# Antibody Fv variants against an actinomycete amidase domain-containing protein

The antibody Fv covers a mixed surface on an amidase domain-containing protein from Actinomycetes. Strands and helices supply hydrophobic side chains, while the neighboring loops carry many acidic residues and several basic ones.

Target sequence: MAGQHEFMVLAVTYDRPEPRFTDPRFEPIKAAPPPGCEPFDCDGLFGLRCTRTADTLLDAVAEVCKEVLDEHGITMTDLGIEKLWEWSTDGRDGFGATIVGQLLLMASYRARLLGYGTEDLVRFLRTSNATA

Starting design: VH: QVQLVQSGAEVKKPGSSVKVSCKASGYTSNFGYISWVRQAPGQGLEYLGIINLFFGVTNYNEKFKGRVTITADKSTSTAYMELSSLRSEDTAVYYCARDFRILLSREFDTNVWGQGTMVTVSS VL: DVVMTQSPLSLPVTLGQPASISCRSSQSLLDFFGRQHLYWFQQRPGQSPRRLIYEASYRASGVPDRFSGSGSGTDFTLKISRVEAEDVGVYYCMQDLQMPYTFGQGTKLEIK

Residues are numbered sequentially along each chain, and binder residues are labeled VH or VL. Initially, VH CDR-H1 lies against the target's Met8, Phe40, Cys42 and Asp43, and CDR-H2 against the patch around Phe7, Ile81 and Phe95. CDR-H3 spans the surface from Glu18 to Met106, while VL mainly meets the target loop from Glu82 to Trp85.

All structures and shifts in binding described here come from computation, not experiment. Each round modifies the best design so far, called the template.

1. VH S105R with VL L97V is predicted to impair binding. In the template, VH Ser105 of CDR-H3 hydrogen-bonds to target Glu18, whereas VL Leu97 only grazes target Trp85. Arginine may be too bulky here despite a charge that complements Glu18, but the variant cannot be placed reliably, and the effects of the two changes cannot be separated.

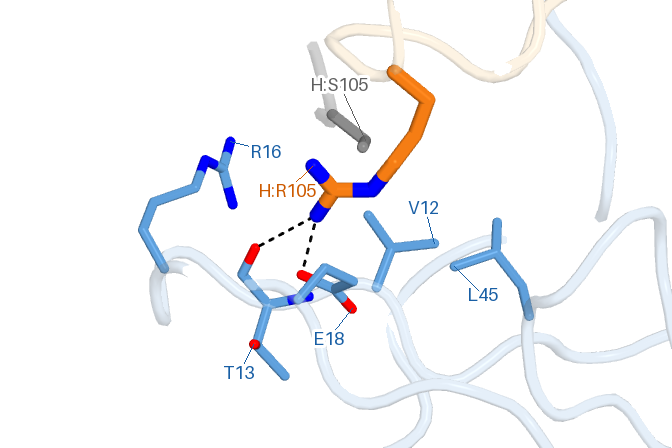
VH S105R near target Val12, Arg16 and Glu18, with the old side chain in gray, the new one in orange and target residues in blue. Dashes in these pictures mark polar contacts in a single prediction; the description keeps to bonds found in a majority of the models.

2. VH F108R is computed to be unfavorable. The CDR-H3 phenylalanine rests against target Glu18, Arg20, Gly44 and Leu45. The arginine's position is uncertain, but it plausibly gives up the ring's packing and brings a positive charge close to Arg20.

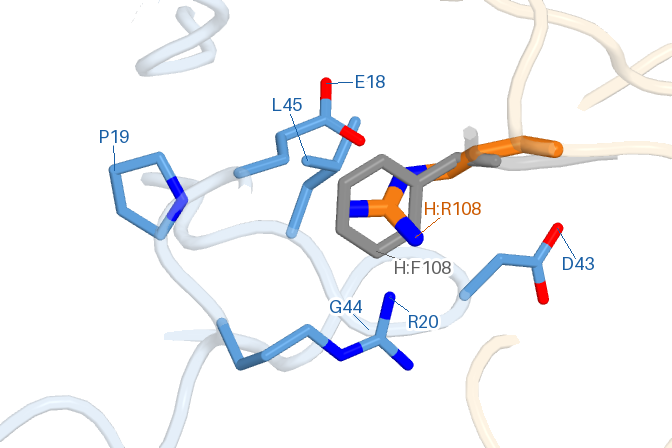
VH F108R with target Glu18, Arg20, Gly44 and Leu45.

3. With VH S105D and VL D96M, the Fv is predicted to bind worse. VH Ser105 hydrogen-bonds to target Glu18, and VL Asp96 of CDR-L3 forms a salt bridge with target Lys83. No dependable structure emerges, and either change could be responsible: the new aspartate may repel Glu18, and methionine cannot balance the lysine's charge.

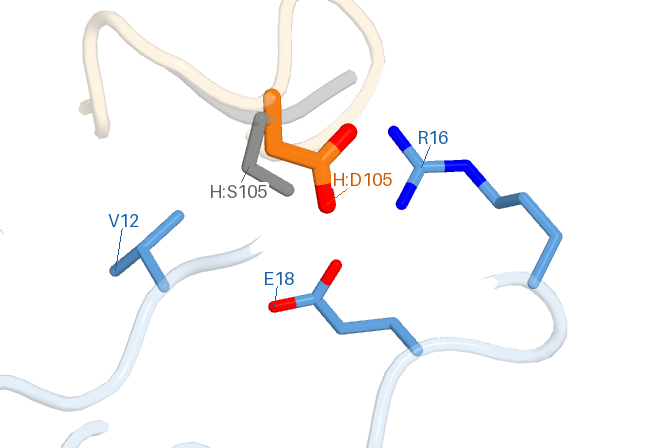
VH S105D beside target Val12, Arg16 and Glu18.

4. The charge reversal VH E107K is predicted to impair binding. This CDR-H3 glutamate pairs with target Arg16 and hydrogen-bonds to the backbone of target Glu18, although it also lies near that residue's negative charge. The lysine's contacts are unresolved, but losing these bonds probably outweighs any relief of repulsion.

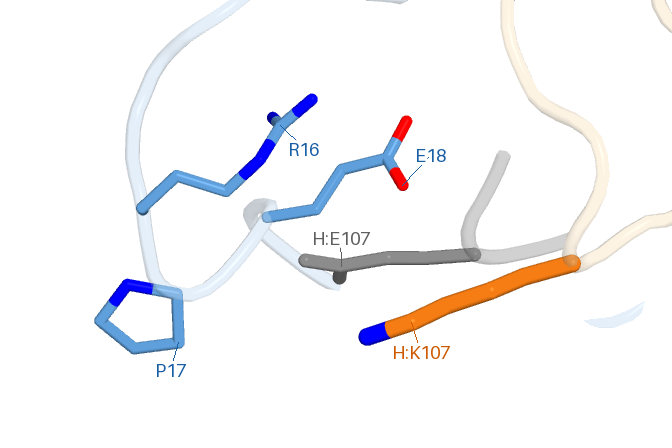
VH E107K at target Arg16, Pro17 and Glu18.

5. VH F100Y with VL R35H is computed to be about neutral, so the template is kept. The ring at VH 100 stays against target Cys42 but exchanges contact with Asp43 for Glu82. VL Arg35 forms a salt bridge with target Glu82, whereas histidine finds no lasting partner. Elsewhere, VH Asn30 gains a hydrogen bond to target Arg49, VH Tyr33 meets target Glu82, and VH Asp99 pairs with target Lys83. These gains may offset the losses.

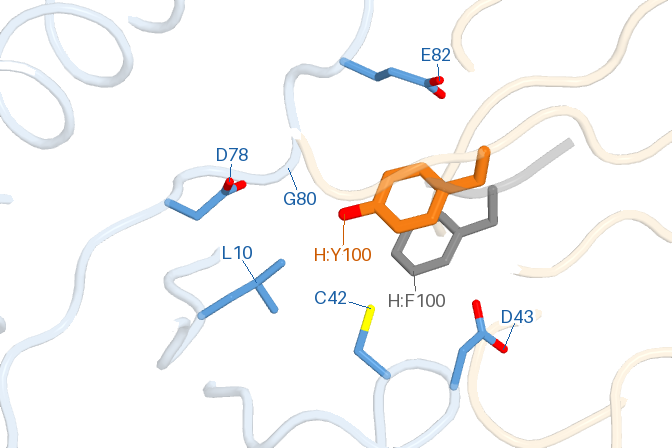
VH F100Y among target Cys42, Asp43 and Glu82.

6. Combining VH L103R with VL F33H is predicted to impair binding. Both original side chains, from CDR-H3 and CDR-L1, lie against target Leu84 and Met106. Charged or polar replacements presumably suit this hydrophobic patch poorly, though there is no trustworthy model of the complex and neither change is tested alone.

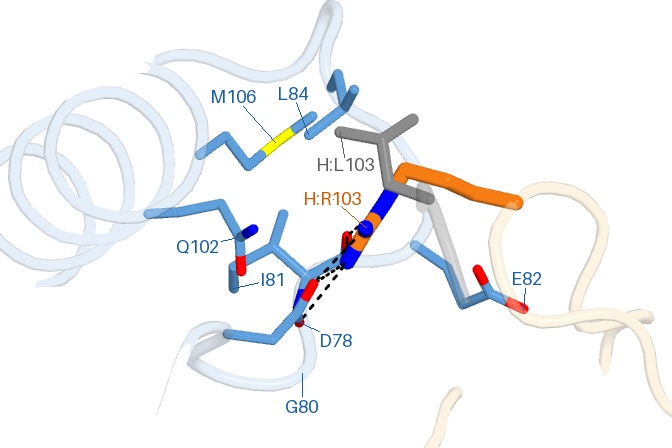
VH L103R with target Asp78, Glu82, Leu84 and Met106.

7. The VH R106S/E107G variant is predicted to bind worse. VH Arg106 has no persistent contact with the target, while VH Glu107 engages target Arg16 and Glu18. Loss of the glutamate is a likely cause, in line with round 4, and glycine may also loosen the loop. The bound arrangement is uncertain, and a contribution from R106S cannot be excluded.

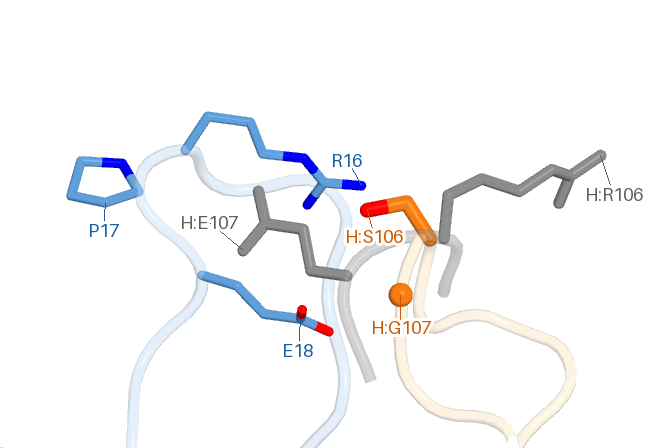
VH R106S/E107G near target Arg16, Pro17 and Glu18.

8. VH F108Y is computed to be unfavorable. It adds only a hydroxyl to the ring that sits against target Glu18, Arg20, Gly44 and Leu45, yet the Fv can no longer be positioned with confidence. Together with round 2, this suggests a close-fitting site with little tolerance for extra length or polarity.

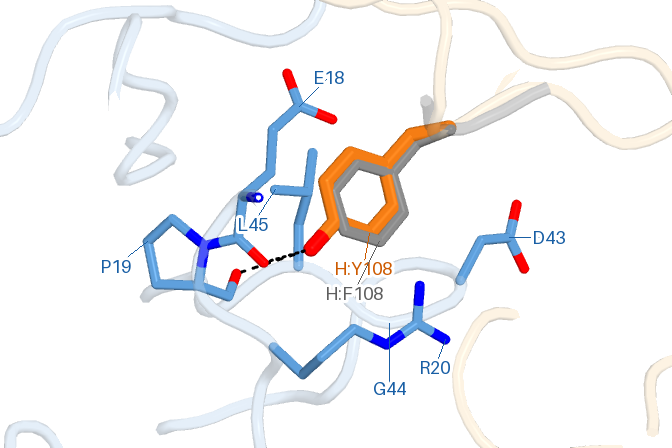
VH F108Y among target Glu18, Arg20, Asp43 and Leu45.

9. With VH L104E/S105R, the design is predicted to bind worse. VH Leu104 makes hydrophobic contact with target Val12 and Met106, and VH Ser105 bonds to target Glu18. Burying a glutamate there could be costly, but the new contacts are unknown. S105R also appears in round 1, so the loss cannot be assigned to L104E alone.

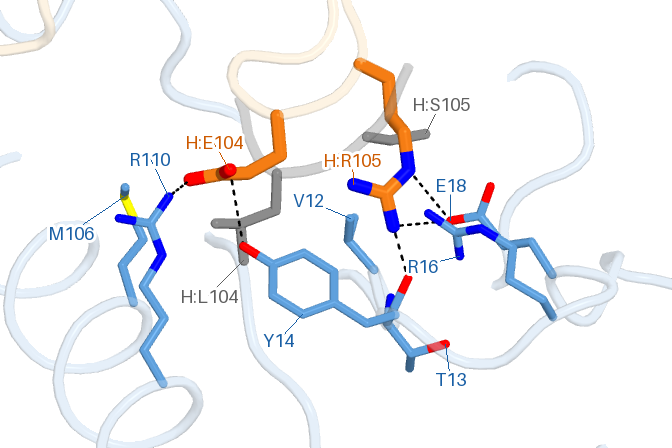
VH L104E/S105R with target Val12, Glu18, Met106 and Arg110.

10. VH N59D is predicted to impair binding. The CDR-H2 asparagine only brushes target Glu86, a contact too slight to explain the result, and the variant yields no reliable structure. Repulsion between the new aspartate and Glu86 is one possibility.

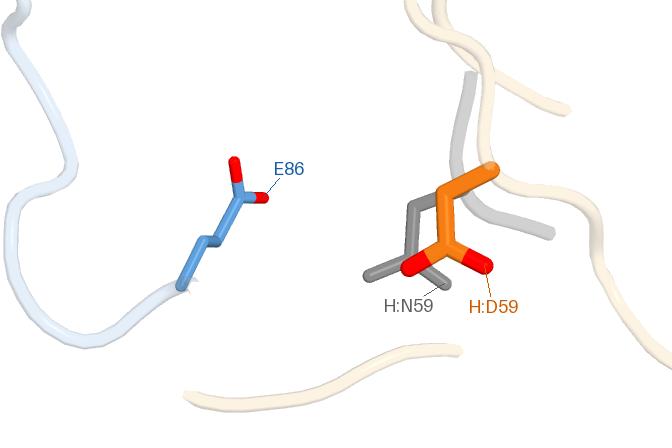
VH N59D beside target Glu86.

11. VH F31A is predicted to improve binding greatly, and the variant becomes the template. The CDR-H1 phenylalanine contacts target Met8, Phe40 and Cys42, of which alanine keeps only Met8. Meanwhile, VH Phe54 gains contact with target Arg49, and VH Ile102 with target Asp78. The large ring may have crowded the target's strands, so that its removal lets neighboring loops settle. A side chain can thus touch the target extensively without helping.

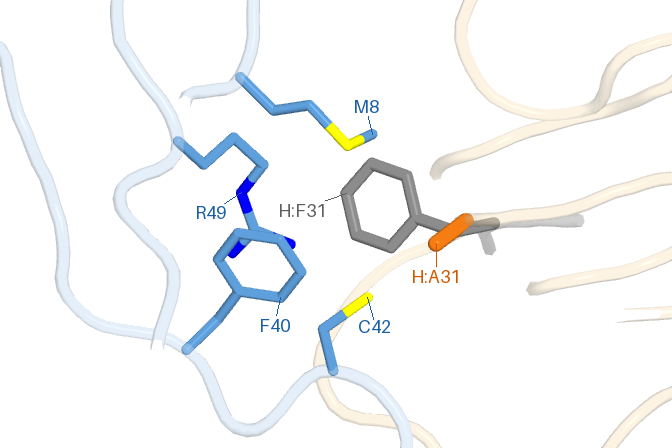
VH F31A with target Met8, Phe40, Cys42 and Arg49.

12. On the template carrying F31A, VH F100I is computed to be strongly unfavorable. The CDR-H3 phenylalanine covers target Cys42 and Asp43, whereas isoleucine reaches only Asp43. VH Thr110 loses its hydrogen bond to Asp43, and VH Glu107 leaves target Pro17 and approaches the like charge of target Glu18. Contact between VH Leu104 and target Val12 returns, as does the bond from VH Ser105 to Glu18, evidently without compensating. The flat ring may support the loop in a way that a branched side chain cannot.

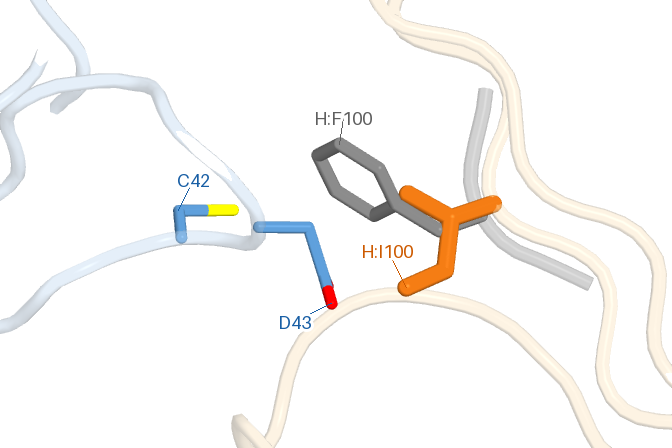
VH F100I at target Cys42 and Asp43.

13. The VH S105L variant is predicted to bind worse. In the current template the serine only skims target Tyr14 and Glu18, while leucine presses against Val12 and Glu18. The added contact does not itself explain the loss, although covering a charged glutamate may carry a cost. A preference for a small residue would fit this round as well as the paired changes that introduce arginine or aspartate here.

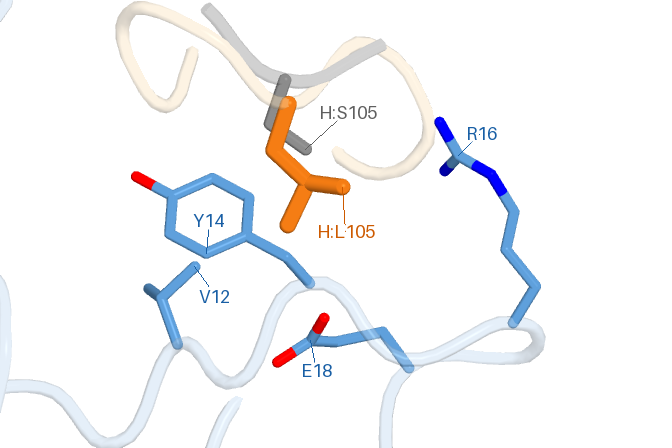
VH S105L near target Val12, Tyr14, Arg16 and Glu18.

14. VH F55Y/V57I is predicted to improve binding, and both CDR-H2 changes are kept. VH Tyr55 retains the phenylalanine's contacts with target Ile81, Phe95 and Thr98, adds Phe7, and hydrogen-bonds to the backbone of target Met8 and Leu79. VH Ile57, like the valine, rests on target Phe95. Contacts lapse between VH Ile102 and target Asp78, VH Thr110 and target Asp43, and VL Tyr101 and target Lys83. A hydroxyl that satisfies backbone groups beside a hydrophobic patch is a plausible source of the gain, but neither change is isolated.

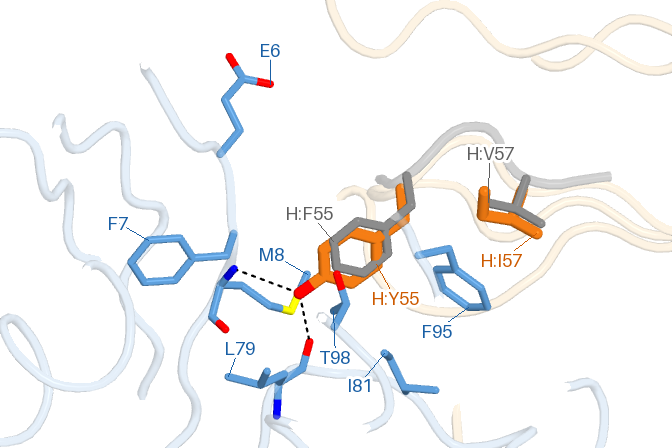
VH F55Y/V57I with target Phe7, Met8, Leu79, Ile81, Phe95 and Thr98.

The best design overall carries VH F31A/F55Y/V57I with VL unchanged. It is predicted to bind far better than the starting design, with moderate confidence in the modelled interface.

Final design: VH: QVQLVQSGAEVKKPGSSVKVSCKASGYTSNAGYISWVRQAPGQGLEYLGIINLFYGITNYNEKFKGRVTITADKSTSTAYMELSSLRSEDTAVYYCARDFRILLSREFDTNVWGQGTMVTVSS VL: DVVMTQSPLSLPVTLGQPASISCRSSQSLLDFFGRQHLYWFQQRPGQSPRRLIYEASYRASGVPDRFSGSGSGTDFTLKISRVEAEDVGVYYCMQDLQMPYTFGQGTKLEIK

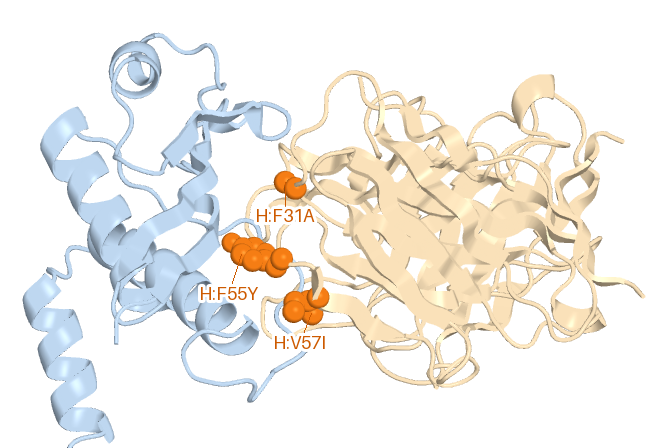
The final complex, with the target in pale blue, the binder in pale orange and side chains that differ from the start as orange spheres.

Against this target, the predictions favor a small side chain at VH 31, facing target Met8, and tyrosine at VH 55 together with isoleucine at VH 57, over the patch around target Phe95. In CDR-H3 they favor an aromatic ring at VH 100, serine at VH 105 and phenylalanine at VH 108. They also favor glutamate at VH 107, which pairs with target Arg16 in the starting model and Arg20 in the final one.

Evidence from paired changes is less direct, but it supports hydrophobic residues at VH 103, VH 104 and VL 33 around target Met106, and an acid at VL 96 opposite target Lys83. The predictions disfavor charge on that hydrophobic patch, bulk at VH 31 or VH 105, polar replacements at VH 108, and new acids beside target Glu18 or Glu86.